Side-chain edits in a nanobody designed against a Bacillota ribosomal-protein-alanine N-acetyltransferase

The site on this ribosomal-protein-alanine N-acetyltransferase from Bacillota posed a problem of mixed chemistry. Across a helix, a strand and nearby loops, acidic and basic side chains lay among cysteine, leucine and tryptophan, so a binder had to accommodate both charges as well as nonpolar surface. All structures and binding outcomes described here were computed, not measured.

Target sequence: MRKSENSKLTQIICNACGRELKVEKEIIREGYFTADVRFGYFSRKDGMRHAFDLCEDCYDSWIGRFVIPVEEVPETELL

Starting nanobody: QVQLQESGGGLVQAGGSLRLSCAASGSISSYALRTWYRQAPGKQREWVATMSSKGRLHYASSVEGRFTLSRDNAKNTVYLQMNSLKPEDTAVYYCNLHDIFSSYWGQGTQVTVSS

Structure prediction before any mutation:
Amino acid sequence: MRKSENSKLTQIICNACGRELKVEKEIIREGYFTADVRFGYFSRKDGMRHAFDLCEDCYDSWIGRFVIPVEEVPETELL
Amino acid sequence: QVQLQESGGGLVQAGGSLRLSCAASGSISSYALRTWYRQAPGKQREWVATMSSKGRLHYASSVEGRFTLSRDNAKNTVYLQMNSLKPEDTAVYYCNLHDIFSSYWGQGTQVTVSS
């Protein structure tokens, strides 16, 4: 969940645990996850958009229980 | 099943200190977070402090520098050391053990700070 003042980010709150994430000068200063999902024609939520934010700890608790683990690829991996 | 037991609340003068305890028992996820919330009369529950499963510590700005989390892994207990208490810290304090799938709450412990 996010709040802005004059189009400037002032607050981000984890939707799962309610913890405030660190924001300094409009920049989120810690790891986080953001979802922004538009539902299409085949969805029962067609025409709806869902958005939420998680702190990294809540994200880790989510993906850590996936039956199929997330794919992890180093960003600096060479061709 | 997880059970949480809070202790250490009470009445204290402004400027005083208390240490809250949150003991957990049962089958605990290796991803679970231990979090303190508080609720003052007529107000919404607010986040106070979080210890992640890896031991990372986070504090609400209203308590940072005054409150300190610690743990005793042998007792599966998280502590909240509350120093420099103010009347506005008066609330019921709740311990929570949470991952994104499950949430367990203690019964709450009253903290009252008199001027």
């Amino acid at each position: 969940m996010r709040k802005s003042e004059n189009s400037k980010l002032t607050q981000i709150i984890c939707n799962a645990c309610g913890r405030e994430l660190k924001v300094e000068k409009e920049i989120i200063r810690e790891g986080y996850f953001t979802a922004d999902v538009r539902f299409g024609y085949f969805s029962r939520k067609d025409g709806m958009r869902h958005a939420f934010d998680l702190c990294e700890d809540c994200y880790d608790s989510w993906i850590g229980r996936f039956v199929i683990p997330v794919e992890e690829v180093p960003e600096t991996e060479l061709l | 099943q997880v059970q949480l037991q809070e202790s250490g609340g009470g009445l204290v003068q402004a400027g005083g200190s208390l240490r809250l305890s949150c003991a957990a028992s049962g089958s605990i996820s290796s991803y679970a977070l231990r979090t303190w919330y508080r609720q003052a009369p007529g107000k919404q529950r607010e986040w106070v402090a979080t210890m992640s499963s890896k031991g990372r510590l986070h504090y609400a700005s209203s308590v940072e520098g005054r409150f300190t989390l610690s743990r005793d892994n042998a007792k599966n207990t998280v502590y909240l050391q509350m120093n420099s208490l103010k009347p506005e810290d008066t609330a019921v304090y709740y311990c929570n053990l949470h991952d994104i799938f499950s949430s367990y709450w203690g019964q709450g412990t009253q903290v009252t700070v008199s001027s």

Residues were numbered sequentially along each chain, not by an antibody scheme. Each mutant carried one edit and was compared with the baseline, the best design up to that point.

F101Y added a hydroxyl to the binder's Phe101, a CDR3 residue that lay against target Trp62 and Arg65. Benchmarked against the starting design, the mutant ranked higher for predicted binding and became the baseline. Tyr101 kept those contacts and hydrogen-bonded to the Trp62 backbone, probably helping by adding a polar anchor without giving up the ring. Elsewhere, binder Tyr31 reached target Asp60 and binder Asp99 reached Ser61, while binder Ile100 left Ala16.

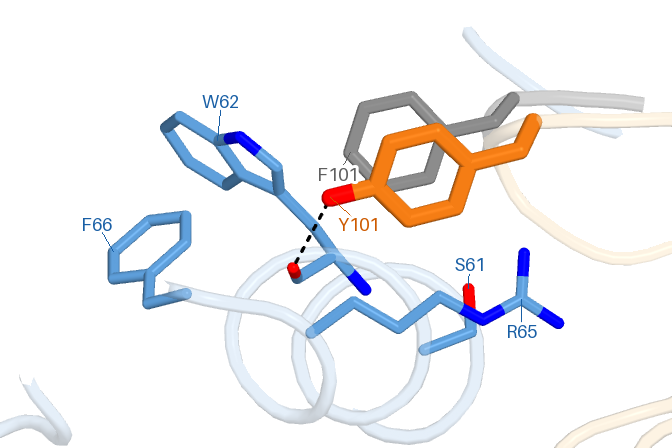
F101Y beside target Ser61, Trp62, Arg65 and Phe66, with the old side chain gray, the new one orange and the target's residues blue. These views use one predicted model apiece and draw its polar contacts as dashes; the discussion ignores those that don't recur across predictions.

I100Q replaced CDR3 Ile100, which contacted target Leu54 and Trp62 and made a backbone hydrogen bond to Ser61. The predicted result was a large loss in affinity. No reliable binding arrangement emerged, plausibly because a polar amide was a poor partner for this nonpolar patch.

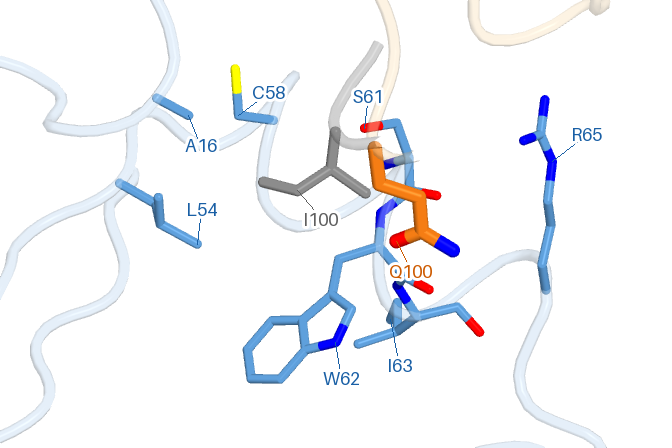
I100Q laid onto the baseline pose, near target Leu54, Cys58, Ser61 and Trp62.

D99E lengthened CDR3 Asp99, which touched target Ser61 and formed a salt bridge with Arg65. Modelled binding was sharply diminished, and the mutant could not be placed with confidence. Since the charge was retained, the reach of the side chain probably mattered too.

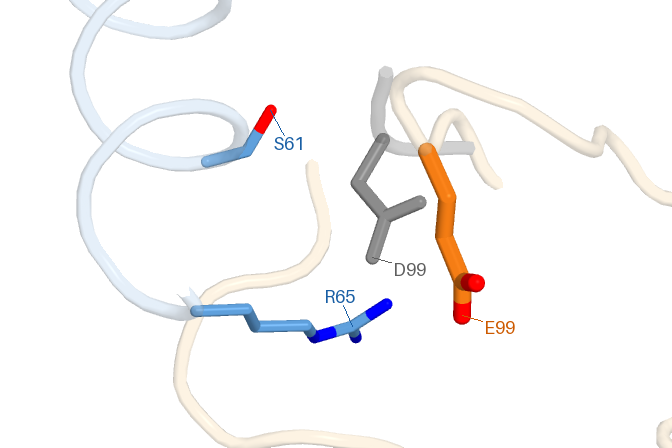
D99E overlaid on the baseline pose, with target Ser61 and Arg65.

D99I exchanged the same aspartate, the partner of target Arg65, for a branched hydrocarbon. This form was predicted to grip the target far less tightly, and its position was uncertain. Isoleucine could not form the salt bridge, so the two edits together suggested a need for a short acid.

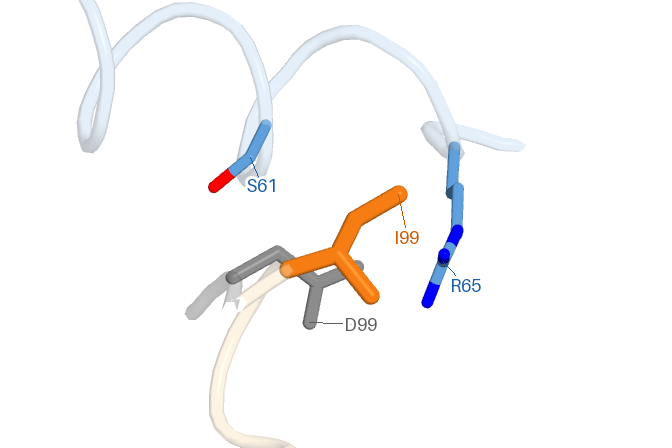
D99I overlaid on the baseline pose, with target Ser61 and Arg65.

H58Y enlarged CDR2 His58, which rested against target Arg19 and hydrogen-bonded to it. The edit was expected to render the binder much less potent at binding. No dependable complex was obtained; the longer phenol may have been unable to reproduce the imidazole's hydrogen-bond geometry.

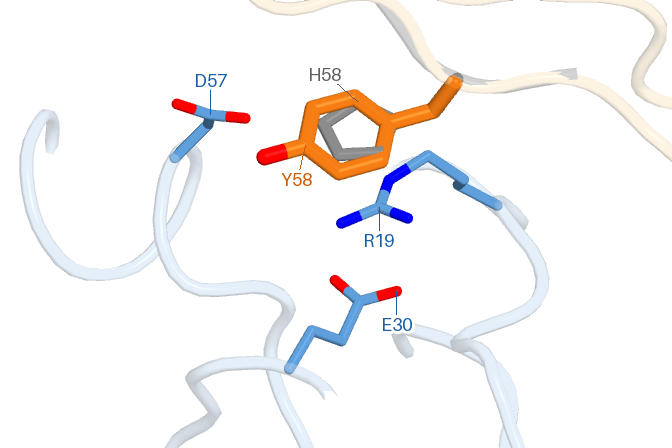
H58Y set on the baseline pose, among target Arg19, Glu30 and Asp57.

T50Y put a large ring in place of CDR2 Thr50, which only grazed target Arg19. Against the baseline, the mutant ranked far lower for predicted binding. Its placement was unreliable, perhaps because there was too little room for tyrosine beside Arg19.

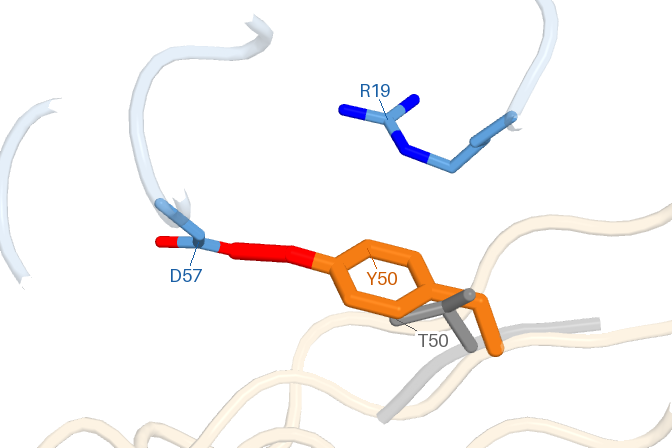
T50Y with target Arg19 and Asp57.

H58R introduced a long, cationic side chain where binder His58 had hydrogen-bonded to target Arg19. The calculation pointed to a steep drop in affinity and gave no trustworthy arrangement. Besides displacing the imidazole, the edit may have brought like charges together.

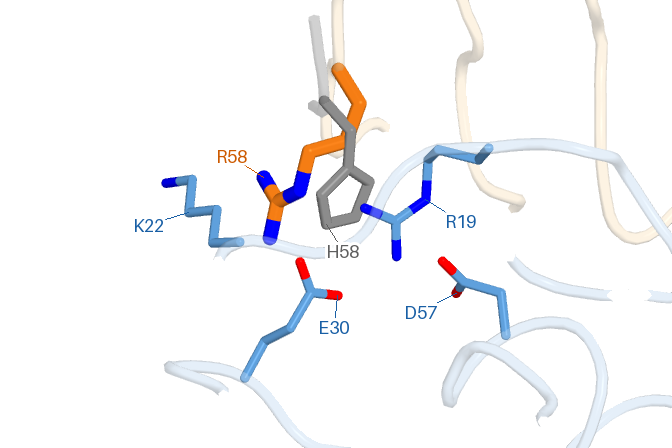
H58R with target Arg19, Lys22, Glu30 and Asp57.

Y101T removed the ring of binder Tyr101, which contacted target Trp62 and Arg65 and bonded to the Trp62 backbone. Predicted binding was greatly diminished. Thr101 touched and hydrogen-bonded to Arg65 but lost Trp62, and the binder shifted. Binder Ser29 lost its bond to Arg65, and binder Tyr31 left Asp60 and Ser61. A small polar residue apparently could not stand in for the ring.

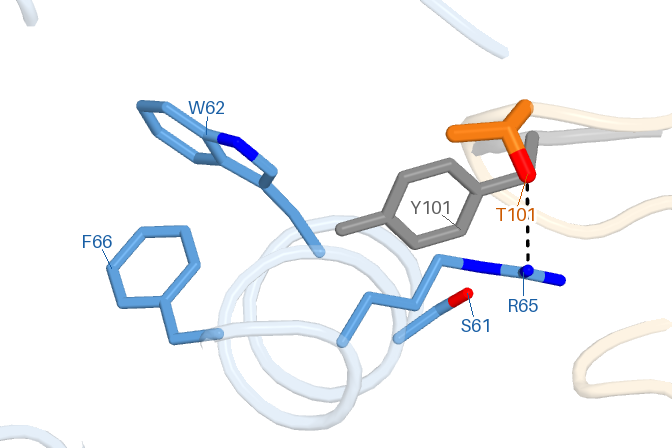
Y101T with target Ser61, Trp62, Arg65 and Phe66.

Y101P placed proline at the same site, where tyrosine had spanned target Trp62 and Arg65. This form was predicted to hold the target less tightly. Pro101 made no persistent contact, and binder Tyr31, Asp99 and Ile100 lost target Asp60, Ser61 and Leu54, respectively. However, Tyr31 gained a backbone hydrogen bond to Ser61, binder His58 bonded to Asp57, and Ile100 reached Cys58. These gains may explain why losing the ring cost less here than with threonine.

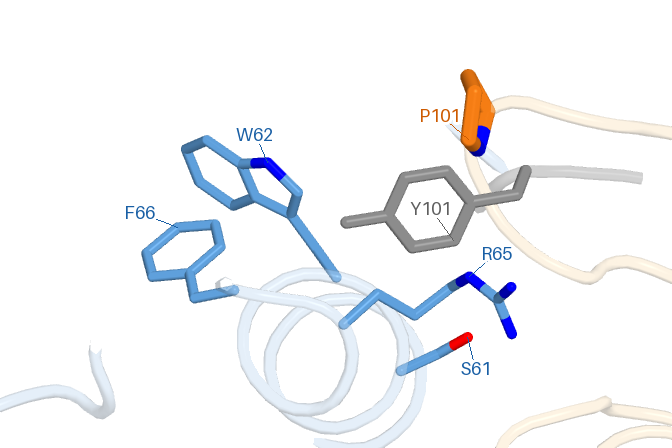
Y101P with target Ser61, Trp62, Arg65 and Phe66.

Y101E substituted an acid for the binder tyrosine lying against target Trp62 and Arg65. The model indicated a far less potent binder. Glu101 formed a salt bridge with Arg65 but did not engage Trp62, while binder Tyr31, His98 and Asp99 lost target Asp60, Cys17 and Ser61, respectively. Charge pairing apparently did not compensate for the aromatic contact with Trp62.

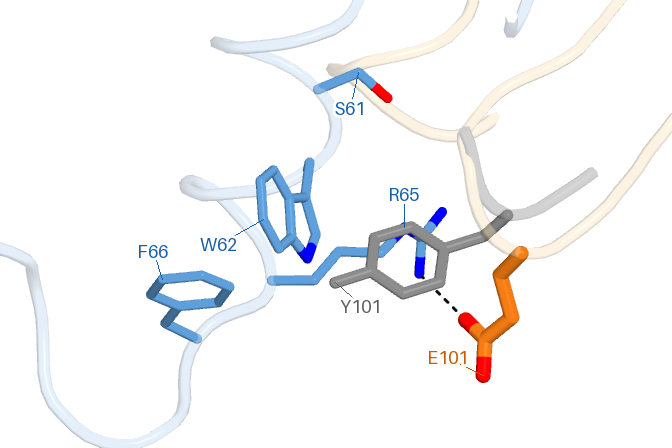
Y101E with target Ser61, Trp62, Arg65 and Phe66.

R56G deleted the side chain of CDR2 Arg56, which formed a salt bridge with target Asp57. Compared with the baseline, the mutant ranked far lower for computed binding. It had no well-defined position, consistent with the loss of that charge pair, although added loop flexibility could have contributed.

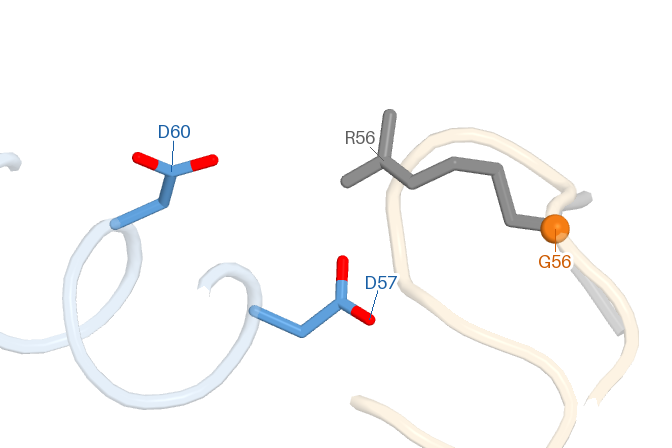
R56G laid onto the baseline pose, near target Asp57 and Asp60.

R56I replaced the same arginine, paired with target Asp57, with a nonpolar residue. A large loss in affinity was predicted, again without a reliable complex. Hydrocarbon bulk did no good in place of the arginine, which pointed to the missing charge.

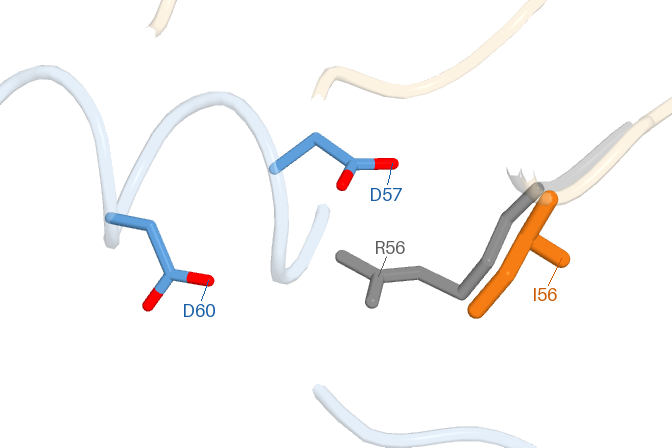
R56I laid onto the baseline pose, near target Asp57 and Asp60.

S29G removed the side chain of CDR1 Ser29, which hydrogen-bonded to target Arg65. Predicted binding was essentially preserved, and the baseline kept its serine. Gly29 made no lasting contact, so the bond probably contributed little, perhaps because binder Asp99 and Tyr101 already engaged Arg65.

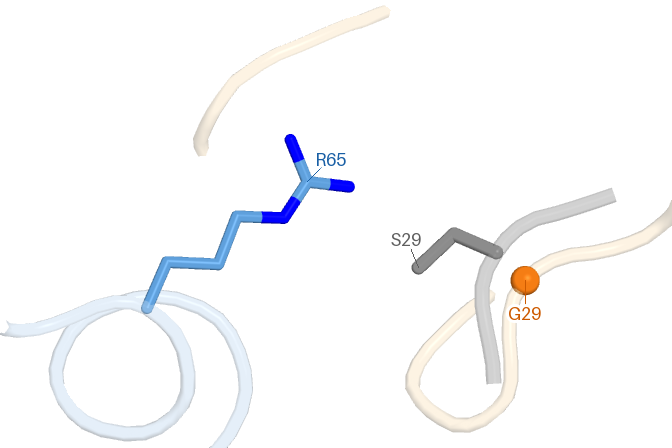
S29G with target Arg65.

S52Q extended CDR2 Ser52, which only brushed target Asp57. This form was computed to grip the target much less tightly. Gln52 lay against Asp57 and hydrogen-bonded to it, while binder Asp99 lost target Ser61. These changes did not readily explain so large a loss.

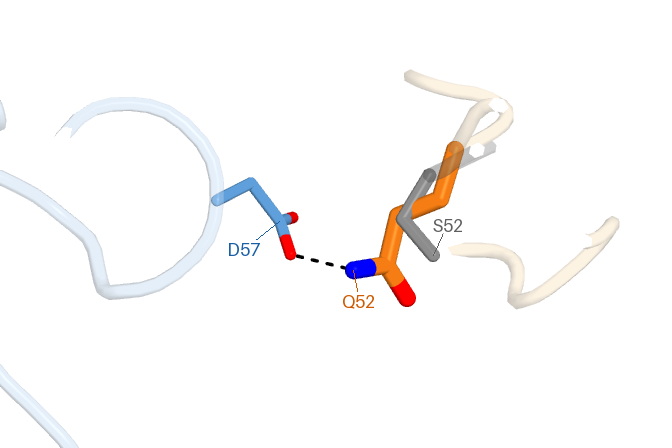
S52Q with target Asp57.

H58I placed an aliphatic side chain at binder His58, the hydrogen-bond partner of target Arg19. The edit was expected to make binding far weaker. The complex was poorly determined, and isoleucine offered neither a flat ring nor a polar atom to the arginine.

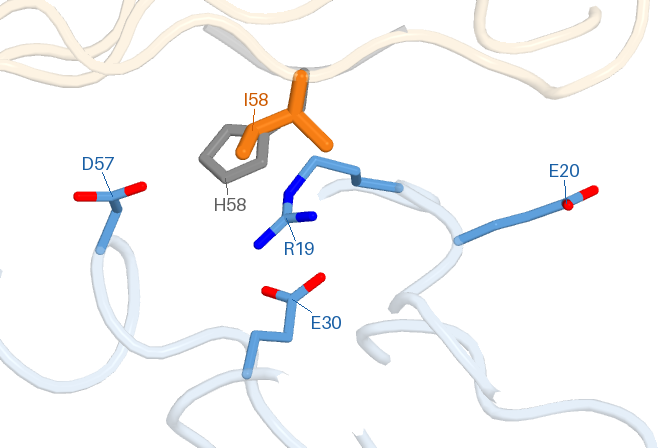
H58I overlaid on the baseline pose, with target Arg19, Glu20, Glu30 and Asp57.

Y31K replaced CDR1 Tyr31, which lay along the target helix at Asp60, Ser61 and Gly64. Benchmarked against the baseline, the mutant ranked far lower for predicted binding. No credible placement was found. Although lysine might have paired with Asp60, its flexible chain probably could not cover the helix as the ring had.

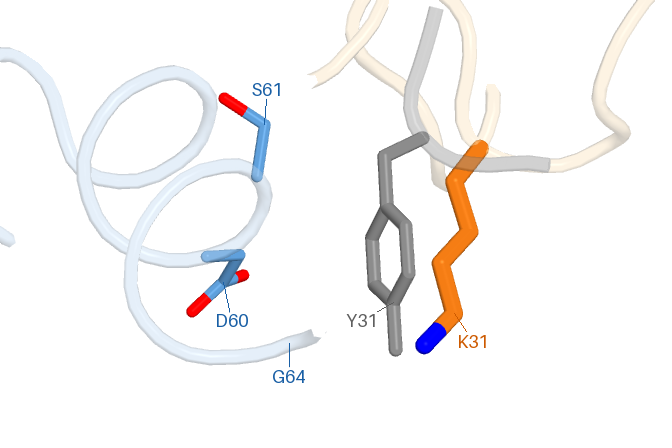
Y31K set on the baseline pose, beside target Asp60, Ser61 and Gly64.

R56W put an indole where binder Arg56 had formed its salt bridge with target Asp57. The prediction was a severe loss in affinity, with the binder's position unresolved. Tryptophan was large and could donate a hydrogen bond, but like glycine and isoleucine it lacked the positive charge that this site seemed to require.

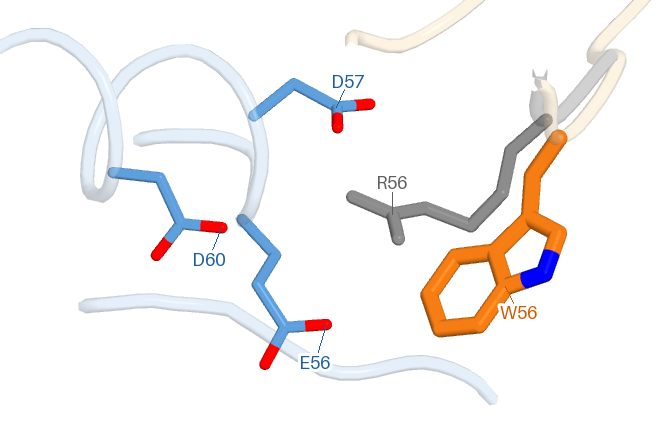
R56W laid onto the baseline pose, near target Glu56, Asp57 and Asp60.

L33M exchanged CDR1 Leu33, which contacted target Asp57, for an unbranched thioether. Predicted binding was enhanced, and the mutant became the baseline, with Tyr101 retained. Met33 kept the Asp57 contact and also reached target Cys58. Its longer, more flexible chain probably filled the space beside the helix more completely.

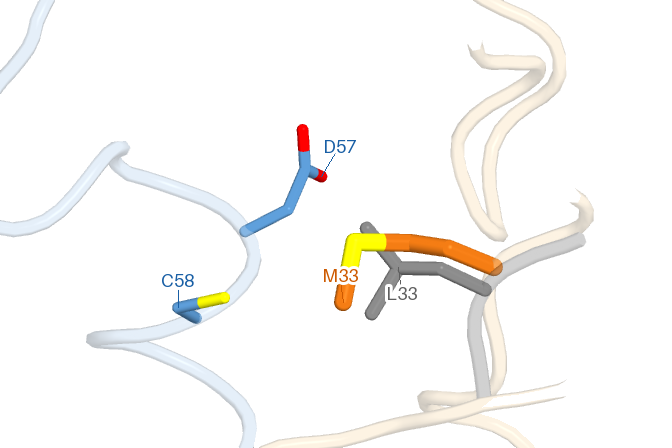
L33M with target Asp57 and Cys58.

H58V, made on this new baseline, put a small branched residue at binder His58, which still bonded to target Arg19. This form was predicted to hold the target far less tightly and could not be positioned reliably. With tyrosine, arginine and isoleucine, the result suggested that histidine's particular combination of shape and hydrogen bonding mattered.

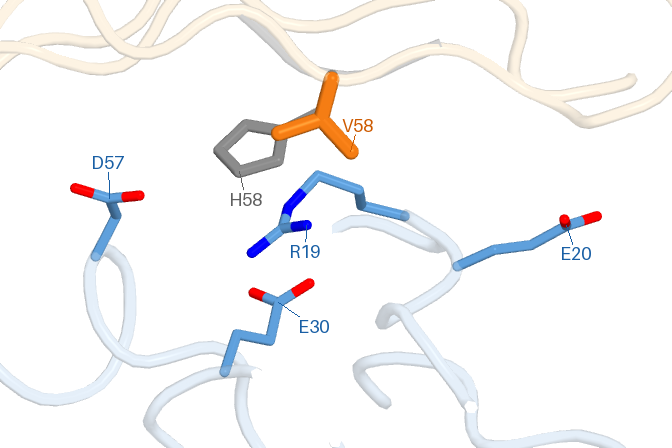
H58V overlaid on the baseline pose, with target Arg19, Glu20, Glu30 and Asp57.

The best design overall carried F101Y and L33M. It ranked far above the starting nanobody for predicted binding, although its interface was modelled with only moderate confidence.

Final nanobody: QVQLQESGGGLVQAGGSLRLSCAASGSISSYAMRTWYRQAPGKQREWVATMSSKGRLHYASSVEGRFTLSRDNAKNTVYLQMNSLKPEDTAVYYCNLHDIYSSYWGQGTQVTVSS

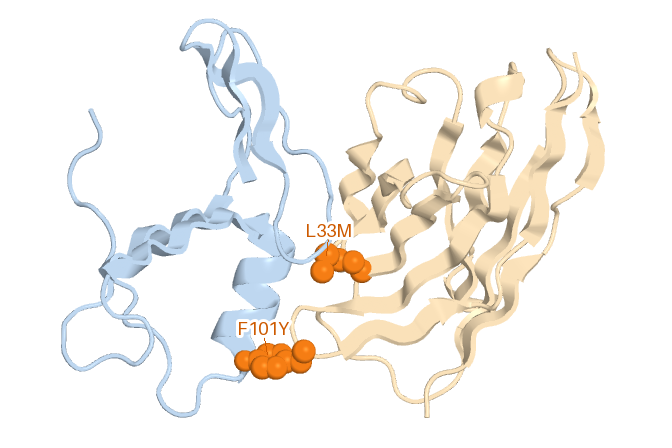
The whole final complex, with the target pale blue, the binder pale orange and the side chains that differ from the start as orange spheres.

Along the target helix, the predictions favored an aromatic residue at binder position 101 against Trp62 and Arg65, preferably tyrosine with its bond to the Trp62 backbone. They also favored nonpolar Ile100 against target Leu54, Cys58 and Trp62, the ring of Tyr31 over Asp60, Ser61 and Gly64, and a flexible methionine at position 33 reaching Cys58.

The preferred polar pairings were specific: binder Asp99 with target Arg65, binder Arg56 with target Asp57, and binder His58 with target Arg19. The bond from binder Ser29 appeared dispensable. Binder Tyr37, Trp47 and His98 contacted the target loop from Cys17 to Glu20, but were not varied.

The predictions argued against enlarging binder positions 50 and 52, lengthening or neutralizing Asp99, uncharging Arg56, replacing His58 or making position 100 polar. They also disfavored giving up the rings at 31 and 101, even for a side chain that offered a new salt bridge.